Researcher: The target is N5-carboxyaminoimidazole ribonucleotide mutase from Candidatus Gottesmanbacteria, possibly just one domain of it: MIVIIAGSERDAETYKEIARNLEKFLVPFKVHIASAHKTPEYLLKILDSYEKKQKPLIYICVAGRSNALGGFVDAHTVYPVINCPPKSAAFAGLDILSSLRMPSGIAALTVLEADQASLAAVKMLALQNKRLKNKIVTFQNQMKKEVLKINQ

The starting binder is a nanobody: QVQLQESGGGLVQAGGSLRLSCAASGQTFGIPAMGWFRQAPGKEREFVALINSYSGITYYADSVQGRFTISRDNAETTVYLQMNSLKPEDTAVYYCAASTVSTLLPDSEDLYWGQGTQVTVSS

Backbone model:
Amino acid sequence: MIVIIAGSERDAETYKEIARNLEKFLVPFKVHIASAHKTPEYLLKILDSYEKKQKPLIYICVAGRSNALGGFVDAHTVYPVINCPPKSAAFAGLDILSSLRMPSGIAALTVLEADQASLAAVKMLALQNKRLKNKIVTFQNQMKKEVLKINQ
Amino acid sequence: QVQLQESGGGLVQAGGSLRLSCAASGQTFGIPAMGWFRQAPGKEREFVALINSYSGITYYADSVQGRFTISRDNAETTVYLQMNSLKPEDTAVYYCAASTVSTLLPDSEDLYWGQGTQVTVSS
């Protein structure tokens, strides 16, 4: 299962696009709004509920600017975490460094495009899911056909 | 944290049509799937239709395929069930459901239910 956590309702463009792409792969997912800076206790409650179930899952974290969300989540789970920060021109685009420069012992990944963040999470789940692996093969074959079609 | 309100039920003659509505309020951002179930007297609640909130992909029970259409408004807070070519066996209480997981068969803890609306199809 994939768990999408967005820091704010203002991140809707990004987390909705992630969700739409997951639906295309028929991957079960949940969506939460919680801020590491503003609502850390609520975020911990969400994380605790998933960690107690001990089911394979991937987190996709959507937060920008001074991004604390992905690193916070990564520190509280044994499961993979993917940052997908919303597009921003803030600080000449340098706010992206807050998603890339994780402290020692924190392994949050970063994928900039929403559709690619969804695909990355799907590929991680597919390591133990043959049906999902086959969906990825189908998706990749369609891309190959489209490129080859250009050359006739 | 999600409240569901159904409307549009009633009495209709066989072959007729009805449109059910379900308005969702509360934390609707966490509802990747909404749909309809029904329960006839003395029977178990059965799946009717489901719509994915983000992609708009729809799913139907075999018994209603081609007669019923599920849809949603642009705000994605209201879901409709257009029921055409109604039969007496469609008589039931129709329940709106919302799922906090995008699967078709979530655990009961992941479902919210409306209070239901009666649909009666007379012969």

Numbering runs sequentially along each chain, without an antibody scheme. How does the binder sit?

Modeller: Every structure here is computed, so every effect on binding is a prediction, not a measurement. The binder covers a helix, a loop and a strand of the target. In CDR1, its Phe29 rests against target His32 and Ile33, while its Pro32 meets the target's own Phe29. In CDR2, Tyr54 lies along target Lys16, Ala19, Arg20 and Glu23, and Ser55 hydrogen-bonds to that glutamate. In CDR3, Ser102 hydrogen-bonds to the backbone of target Val27 and Phe29, and Glu109 and Asp110 form salt bridges with target Lys53 and Lys30, respectively.

Researcher: What's the likely effect of Pro32Ala in the binder's CDR1?

Modeller: Likely a gain in binding. Alanine keeps the contact with target Phe29, while binder Phe29 gains target Val31 and binder Thr100 gains a hydrogen bond to target Lys30. A smaller, less constrained residue may let the loops settle closer. This design becomes the parent, the base for further edits.

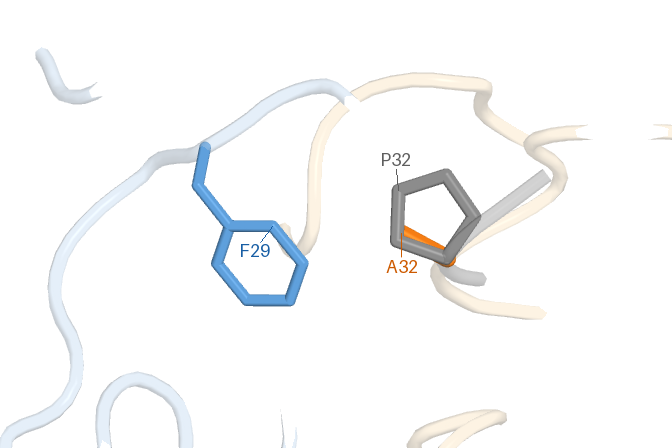
Pro32Ala beside target Phe29, with the old side chain gray, the new one orange and target residues blue. In every panel, a dashed line is a polar contact in that particular model; the description keeps to bonds found in a majority of the models.

Researcher: Would Val101Asn in CDR3 help or hurt the interaction with the target?

Modeller: Hurt, the prediction says. Valine sits against target Pro28 and Lys30, whereas asparagine only grazes the target. Binder Thr100 loses its hydrogen bond, and binder Ser102 its backbone-to-backbone bond with target Phe29. A polar amide probably suits this spot less than a nonpolar side chain. The parent stays.

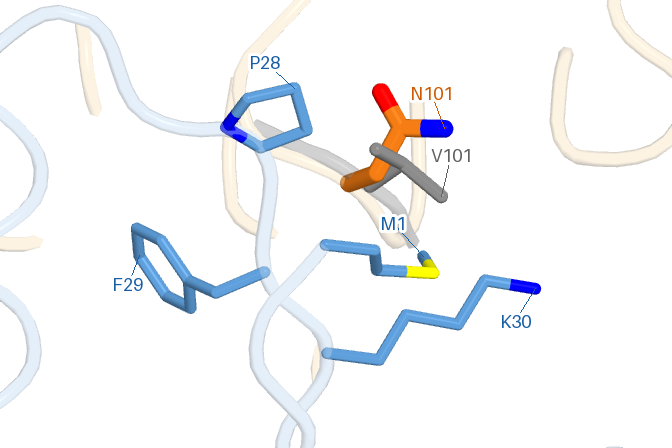
Val101Asn with target Met1, Pro28, Phe29 and Lys30.

Researcher: If the binder carried Val101Phe, would its binding get stronger?

Modeller: No, it is predicted to weaken, so valine stays. The ring reaches target Met1 and Lys30 but gives up Pro28, and binder Ser102 loses its hydrogen bonds to target Phe29. Being nonpolar seems insufficient, as extra bulk may displace the neighboring backbone.

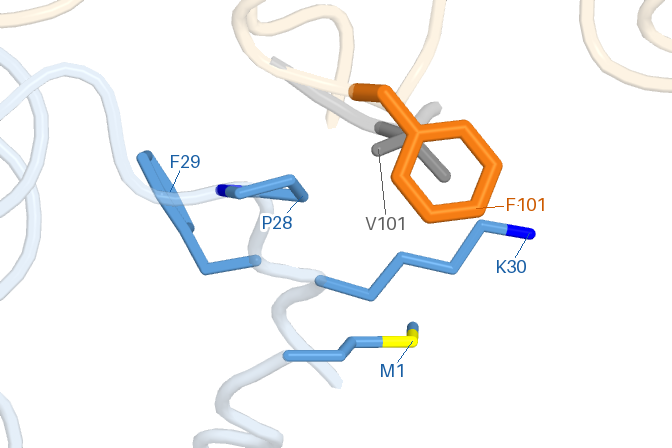
Val101Phe with target Met1, Pro28, Phe29 and Lys30.

Researcher: Does Ser53Arg in CDR2 help or hurt?

Modeller: Neither, as modelled. Like serine, arginine only brushes target Glu23, and no salt bridge forms. Binder Ala32, Thr100 and Ser102 lose contacts, so the contacts don't fully explain the even result. The edit is not kept.

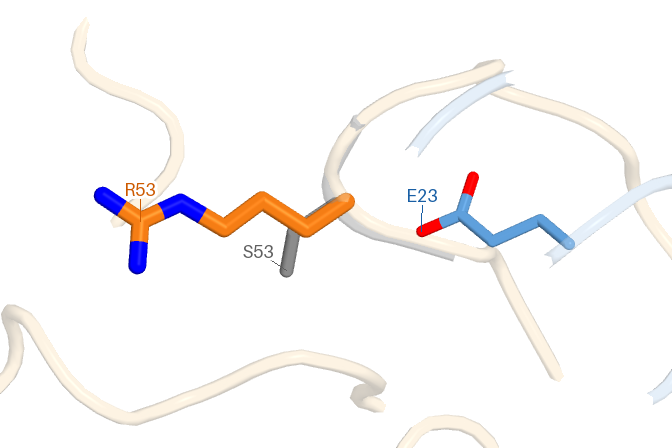
Ser53Arg near target Glu23.

Researcher: What's the likely effect of Gly30Ile in CDR1?

Modeller: Likely a loss in binding, so glycine stays. Both residues hardly reach target Val31, but with isoleucine, binder Phe29 loses target Tyr15 and Val31, and binder Thr100 loses its hydrogen bond. Glycine may allow a loop shape that seats the neighboring ring.

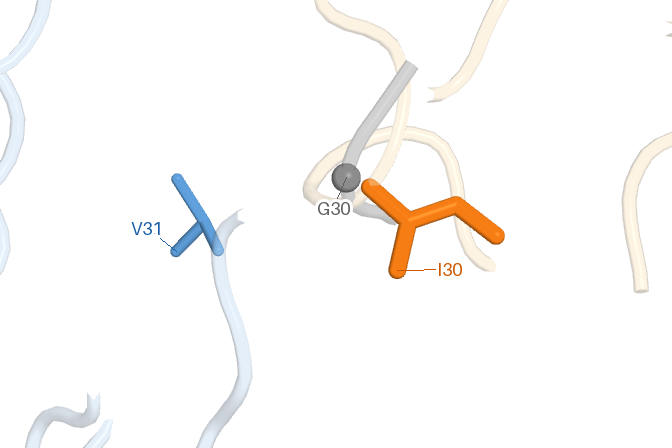
Gly30Ile near target Val31.

Researcher: Would Phe29Ser in CDR1 help or hurt the interaction?

Modeller: It is expected to hurt badly. The binder's ring lies against target Tyr15, Val31, His32 and Ile33, and with serine the complex has no reliable predicted arrangement. A small polar group presumably cannot cover that largely hydrophobic patch. The parent stands.

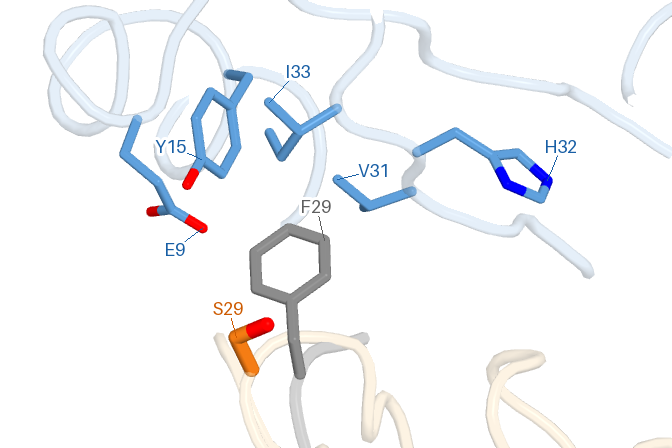
Phe29Ser with target Glu9, Tyr15, Val31, His32 and Ile33.

Researcher: If the binder carried Tyr54Arg in CDR2, would it bind more strongly?

Modeller: No, predicted binding is far weaker, and the edit is dropped. Tyrosine spans the target helix from Lys16 to Glu23 and also reaches target Phe29 and Val31. With arginine, the binder's placement becomes uncertain. Losing the broad ring and bringing positive charge near target Lys16 and Arg20 could both contribute.

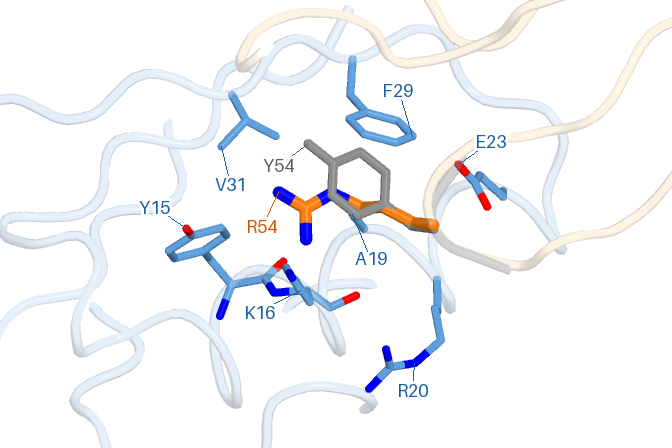
Tyr54Arg laid onto the parent's pose, with target Tyr15, Lys16, Ala19, Arg20, Glu23, Phe29 and Val31.

Researcher: Does Ser102Lys in CDR3 help or hurt?

Modeller: It hurts greatly in the prediction, so serine stays. Serine tucks against target Phe29 and hydrogen-bonds to the backbone there and at Val27. The lysine variant finds no convincing way to dock, perhaps because a long chain cannot fit so close to the target backbone.

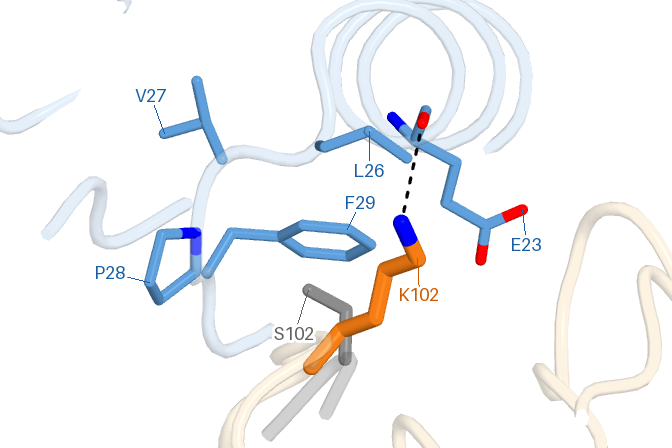
Ser102Lys with target Glu23, Leu26, Val27, Pro28 and Phe29.

Researcher: What's the likely effect of Asn52Phe in CDR2?

Modeller: Likely a gain in binding. Asparagine touches only target Glu23, while phenylalanine keeps that contact and adds target Leu26. Covering the leucine with a nonpolar ring plausibly outweighs binder Phe29 slipping off target Tyr15. The parent now carries Pro32Ala + Asn52Phe.

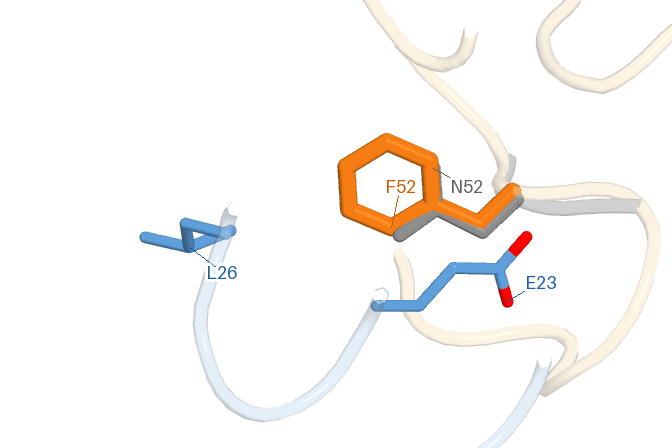
Asn52Phe with target Glu23 and Leu26.

Researcher: On this parent, would Val101Asn help or hurt?

Modeller: Hurt, by the prediction, and it is set aside. Valine here touches target Met1 and Lys30. Asparagine keeps Lys30 and makes a backbone bond to target Phe29, and binder Thr103 gains target Pro28. However, binder Ser102 loses its own backbone-to-backbone bond and binder Thr100 its hydrogen bond, apparently a poor trade.

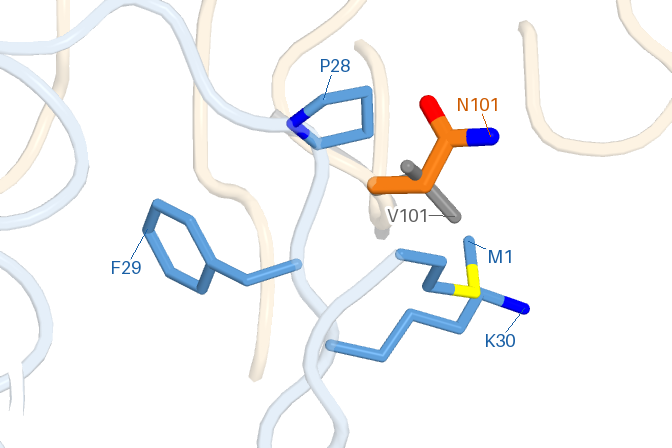
Val101Asn with target Met1, Pro28, Phe29 and Lys30.

Researcher: If the binder carried Ser102Asp, would its binding get stronger?

Modeller: No, it is expected to weaken sharply. Aspartate still touches target Phe29, but serine's hydrogen bonds vanish and a negative charge lands near target Glu23. Binder Ala32 also loses its contact. Repulsion may add to the cost, but since lysine fares badly too, serine's size and hydroxyl are probably what matter. The parent stays.

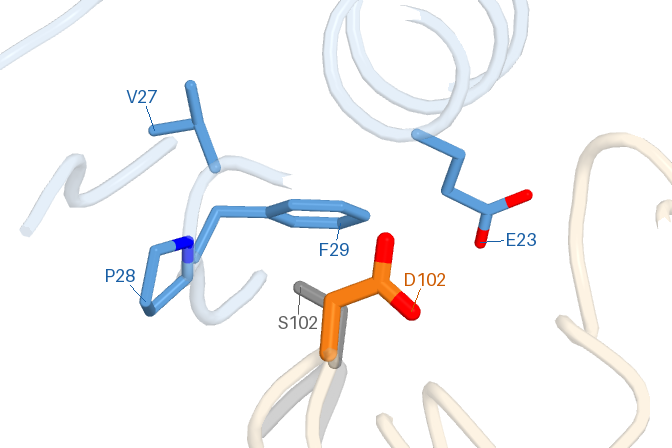
Ser102Asp with target Glu23, Val27, Pro28 and Phe29.

Researcher: Does Ala32Thr in CDR1 help or hurt?

Modeller: It hurts predicted binding, so alanine stays. Threonine still meets target Phe29, and binder Phe29 regains target Tyr15. Yet CDR3 loses the Thr100 hydrogen bond, Val101's contact with target Met1 and Ser102's backbone-to-backbone bond. As with proline, anything larger than alanine here may unsettle CDR3.

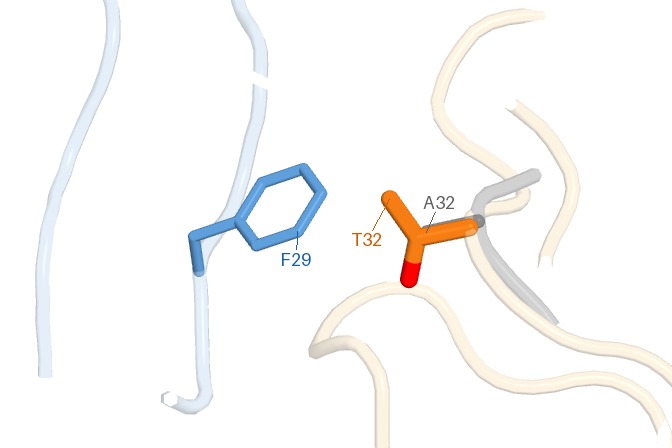
Ala32Thr beside target Phe29.

Researcher: What's the likely effect of Phe29Trp + Ser102Glu, in CDR1 and CDR3?

Modeller: Likely a large loss in binding. Tryptophan keeps target Ile33 and trades Val31 for His32. Glutamate lies against target Glu23 and Phe29, retaining the backbone-to-backbone bond but none of serine's other hydrogen bonds. Binder Ala32, Tyr59 and Thr100 lose contacts too. The result fits the earlier edits at position 102, but neither edit is isolated. Both are dropped.

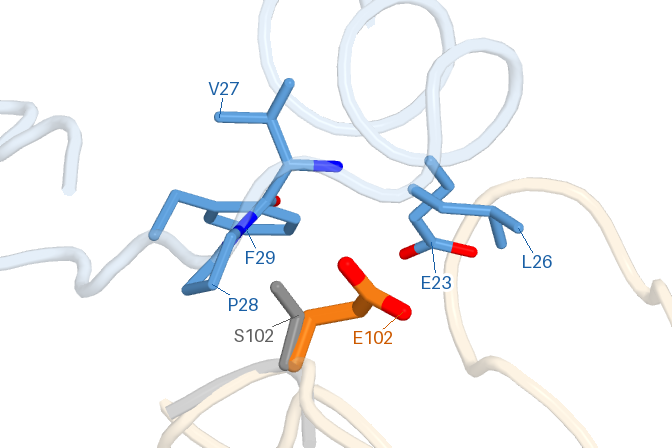
Ser102Glu with target Glu23, Leu26, Val27, Pro28 and Phe29.

Researcher: Would Ala32Ile + Thr100Ser, in CDR1 and CDR3, help or hurt?

Modeller: Hurt, as computed, so the parent stands. Isoleucine keeps the contact with target Phe29, but serine lacks threonine's hydrogen bond to target Lys30. Binder Val101 and Ser102 suffer the same losses as with Ala32Thr. Crowding at position 32 could explain this, though the two effects cannot be separated.

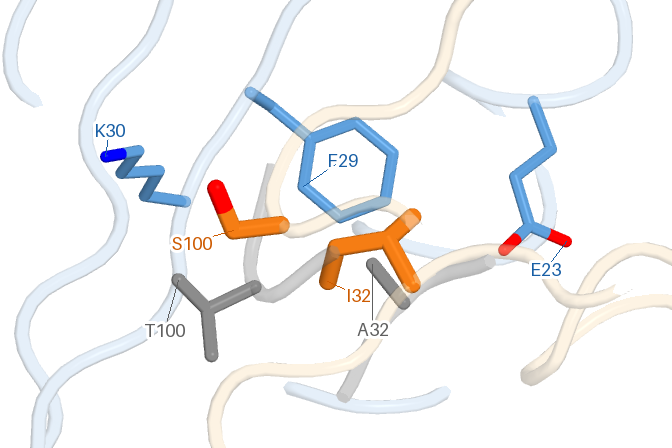
Ala32Ile + Thr100Ser with target Glu23, Phe29 and Lys30.

Researcher: If the binder carried Phe52His + Ser102Val, in CDR2 and CDR3, would it bind more strongly?

Modeller: No, modelled binding falls steeply, and neither edit is kept. Histidine retains target Glu23 but loses Leu26. Valine touches target Glu23, Leu26 and Phe29 without any of serine's hydrogen bonds, and binder Ala32 and Val101 lose contacts. Either edit could be responsible.

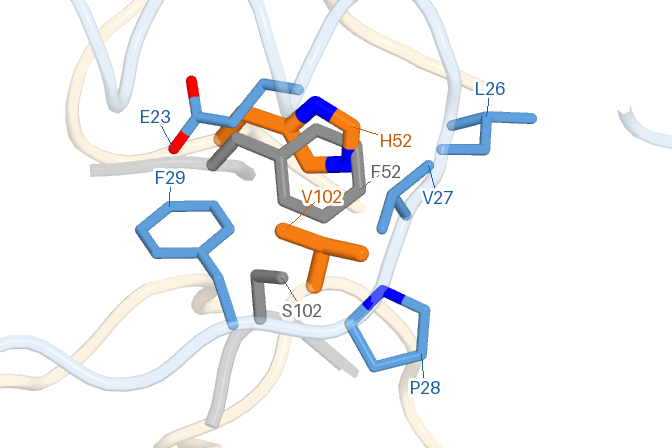
Phe52His + Ser102Val with target Glu23, Leu26, Val27, Pro28 and Phe29.

Researcher: Does Ile57Lys + Thr103Glu, in CDR2 and CDR3, help or hurt?

Modeller: The pair helps predicted binding and gives the new parent. Lysine gives up isoleucine's contact with target Lys24 and finds no lasting partner. Glutamate settles against target Pro28, where threonine has no stable contact in the preceding parent. Binder Ser55 loses its packing against target Glu23 but keeps its hydrogen bonds. These contacts don't clearly explain the gain, and neither edit can take the credit alone.

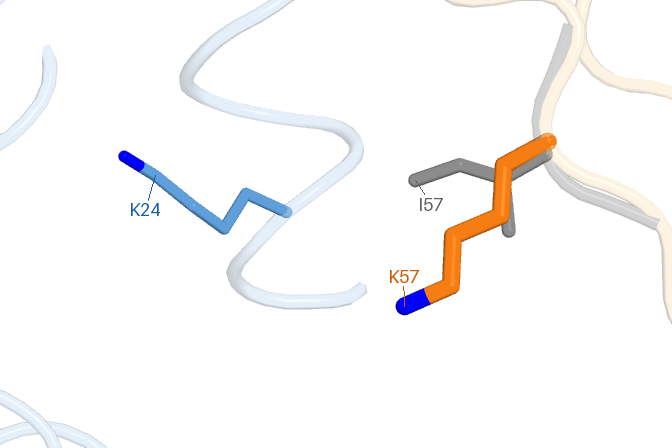
Ile57Lys near target Lys24.

Researcher: Which design comes out best overall?

Modeller: The one with Pro32Ala + Asn52Phe + Ile57Lys + Thr103Glu. It is predicted to bind far better than the start, with a confidently modelled interface.

Its sequence is: QVQLQESGGGLVQAGGSLRLSCAASGQTFGIAAMGWFRQAPGKEREFVALIFSYSGKTYYADSVQGRFTISRDNAETTVYLQMNSLKPEDTAVYYCAASTVSELLPDSEDLYWGQGTQVTVSS

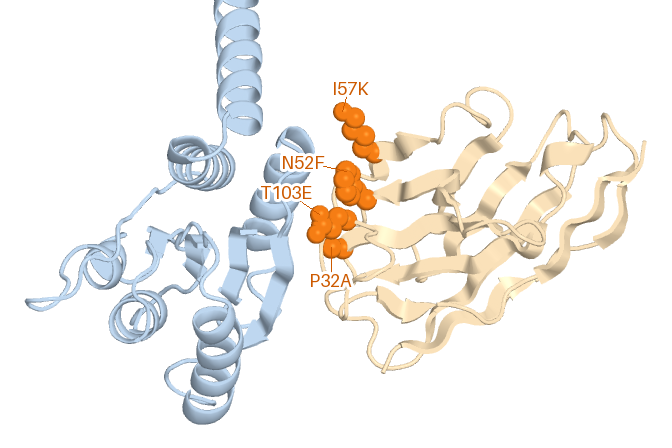
The final complex, with the target pale blue, the binder pale orange and side chains that differ from the start as orange spheres.

Researcher: What does this target want from a binder?

Modeller: The predictions favor aromatic rings at three binder positions: Phe29 on the patch around target Val31 and Ile33, Tyr54 along the helix, and Phe52 over target Leu26. They also favor a small hydrogen-bonding serine at binder position 102, against the backbone of target Val27 and Phe29.

Around those, the binder does best with Gly30, a small Ala32, a compact nonpolar Val101, and Lys57 and Glu103 as a pair. Its Ser55 hydrogen bonds and the salt bridges from its Glu109 and Asp110 persist, though no step tests them.

The modelled outcomes argue against adding bulk at binder positions 30, 32 or 101, making 101 polar, and above all replacing Ser102 or removing the rings at 29 and 54.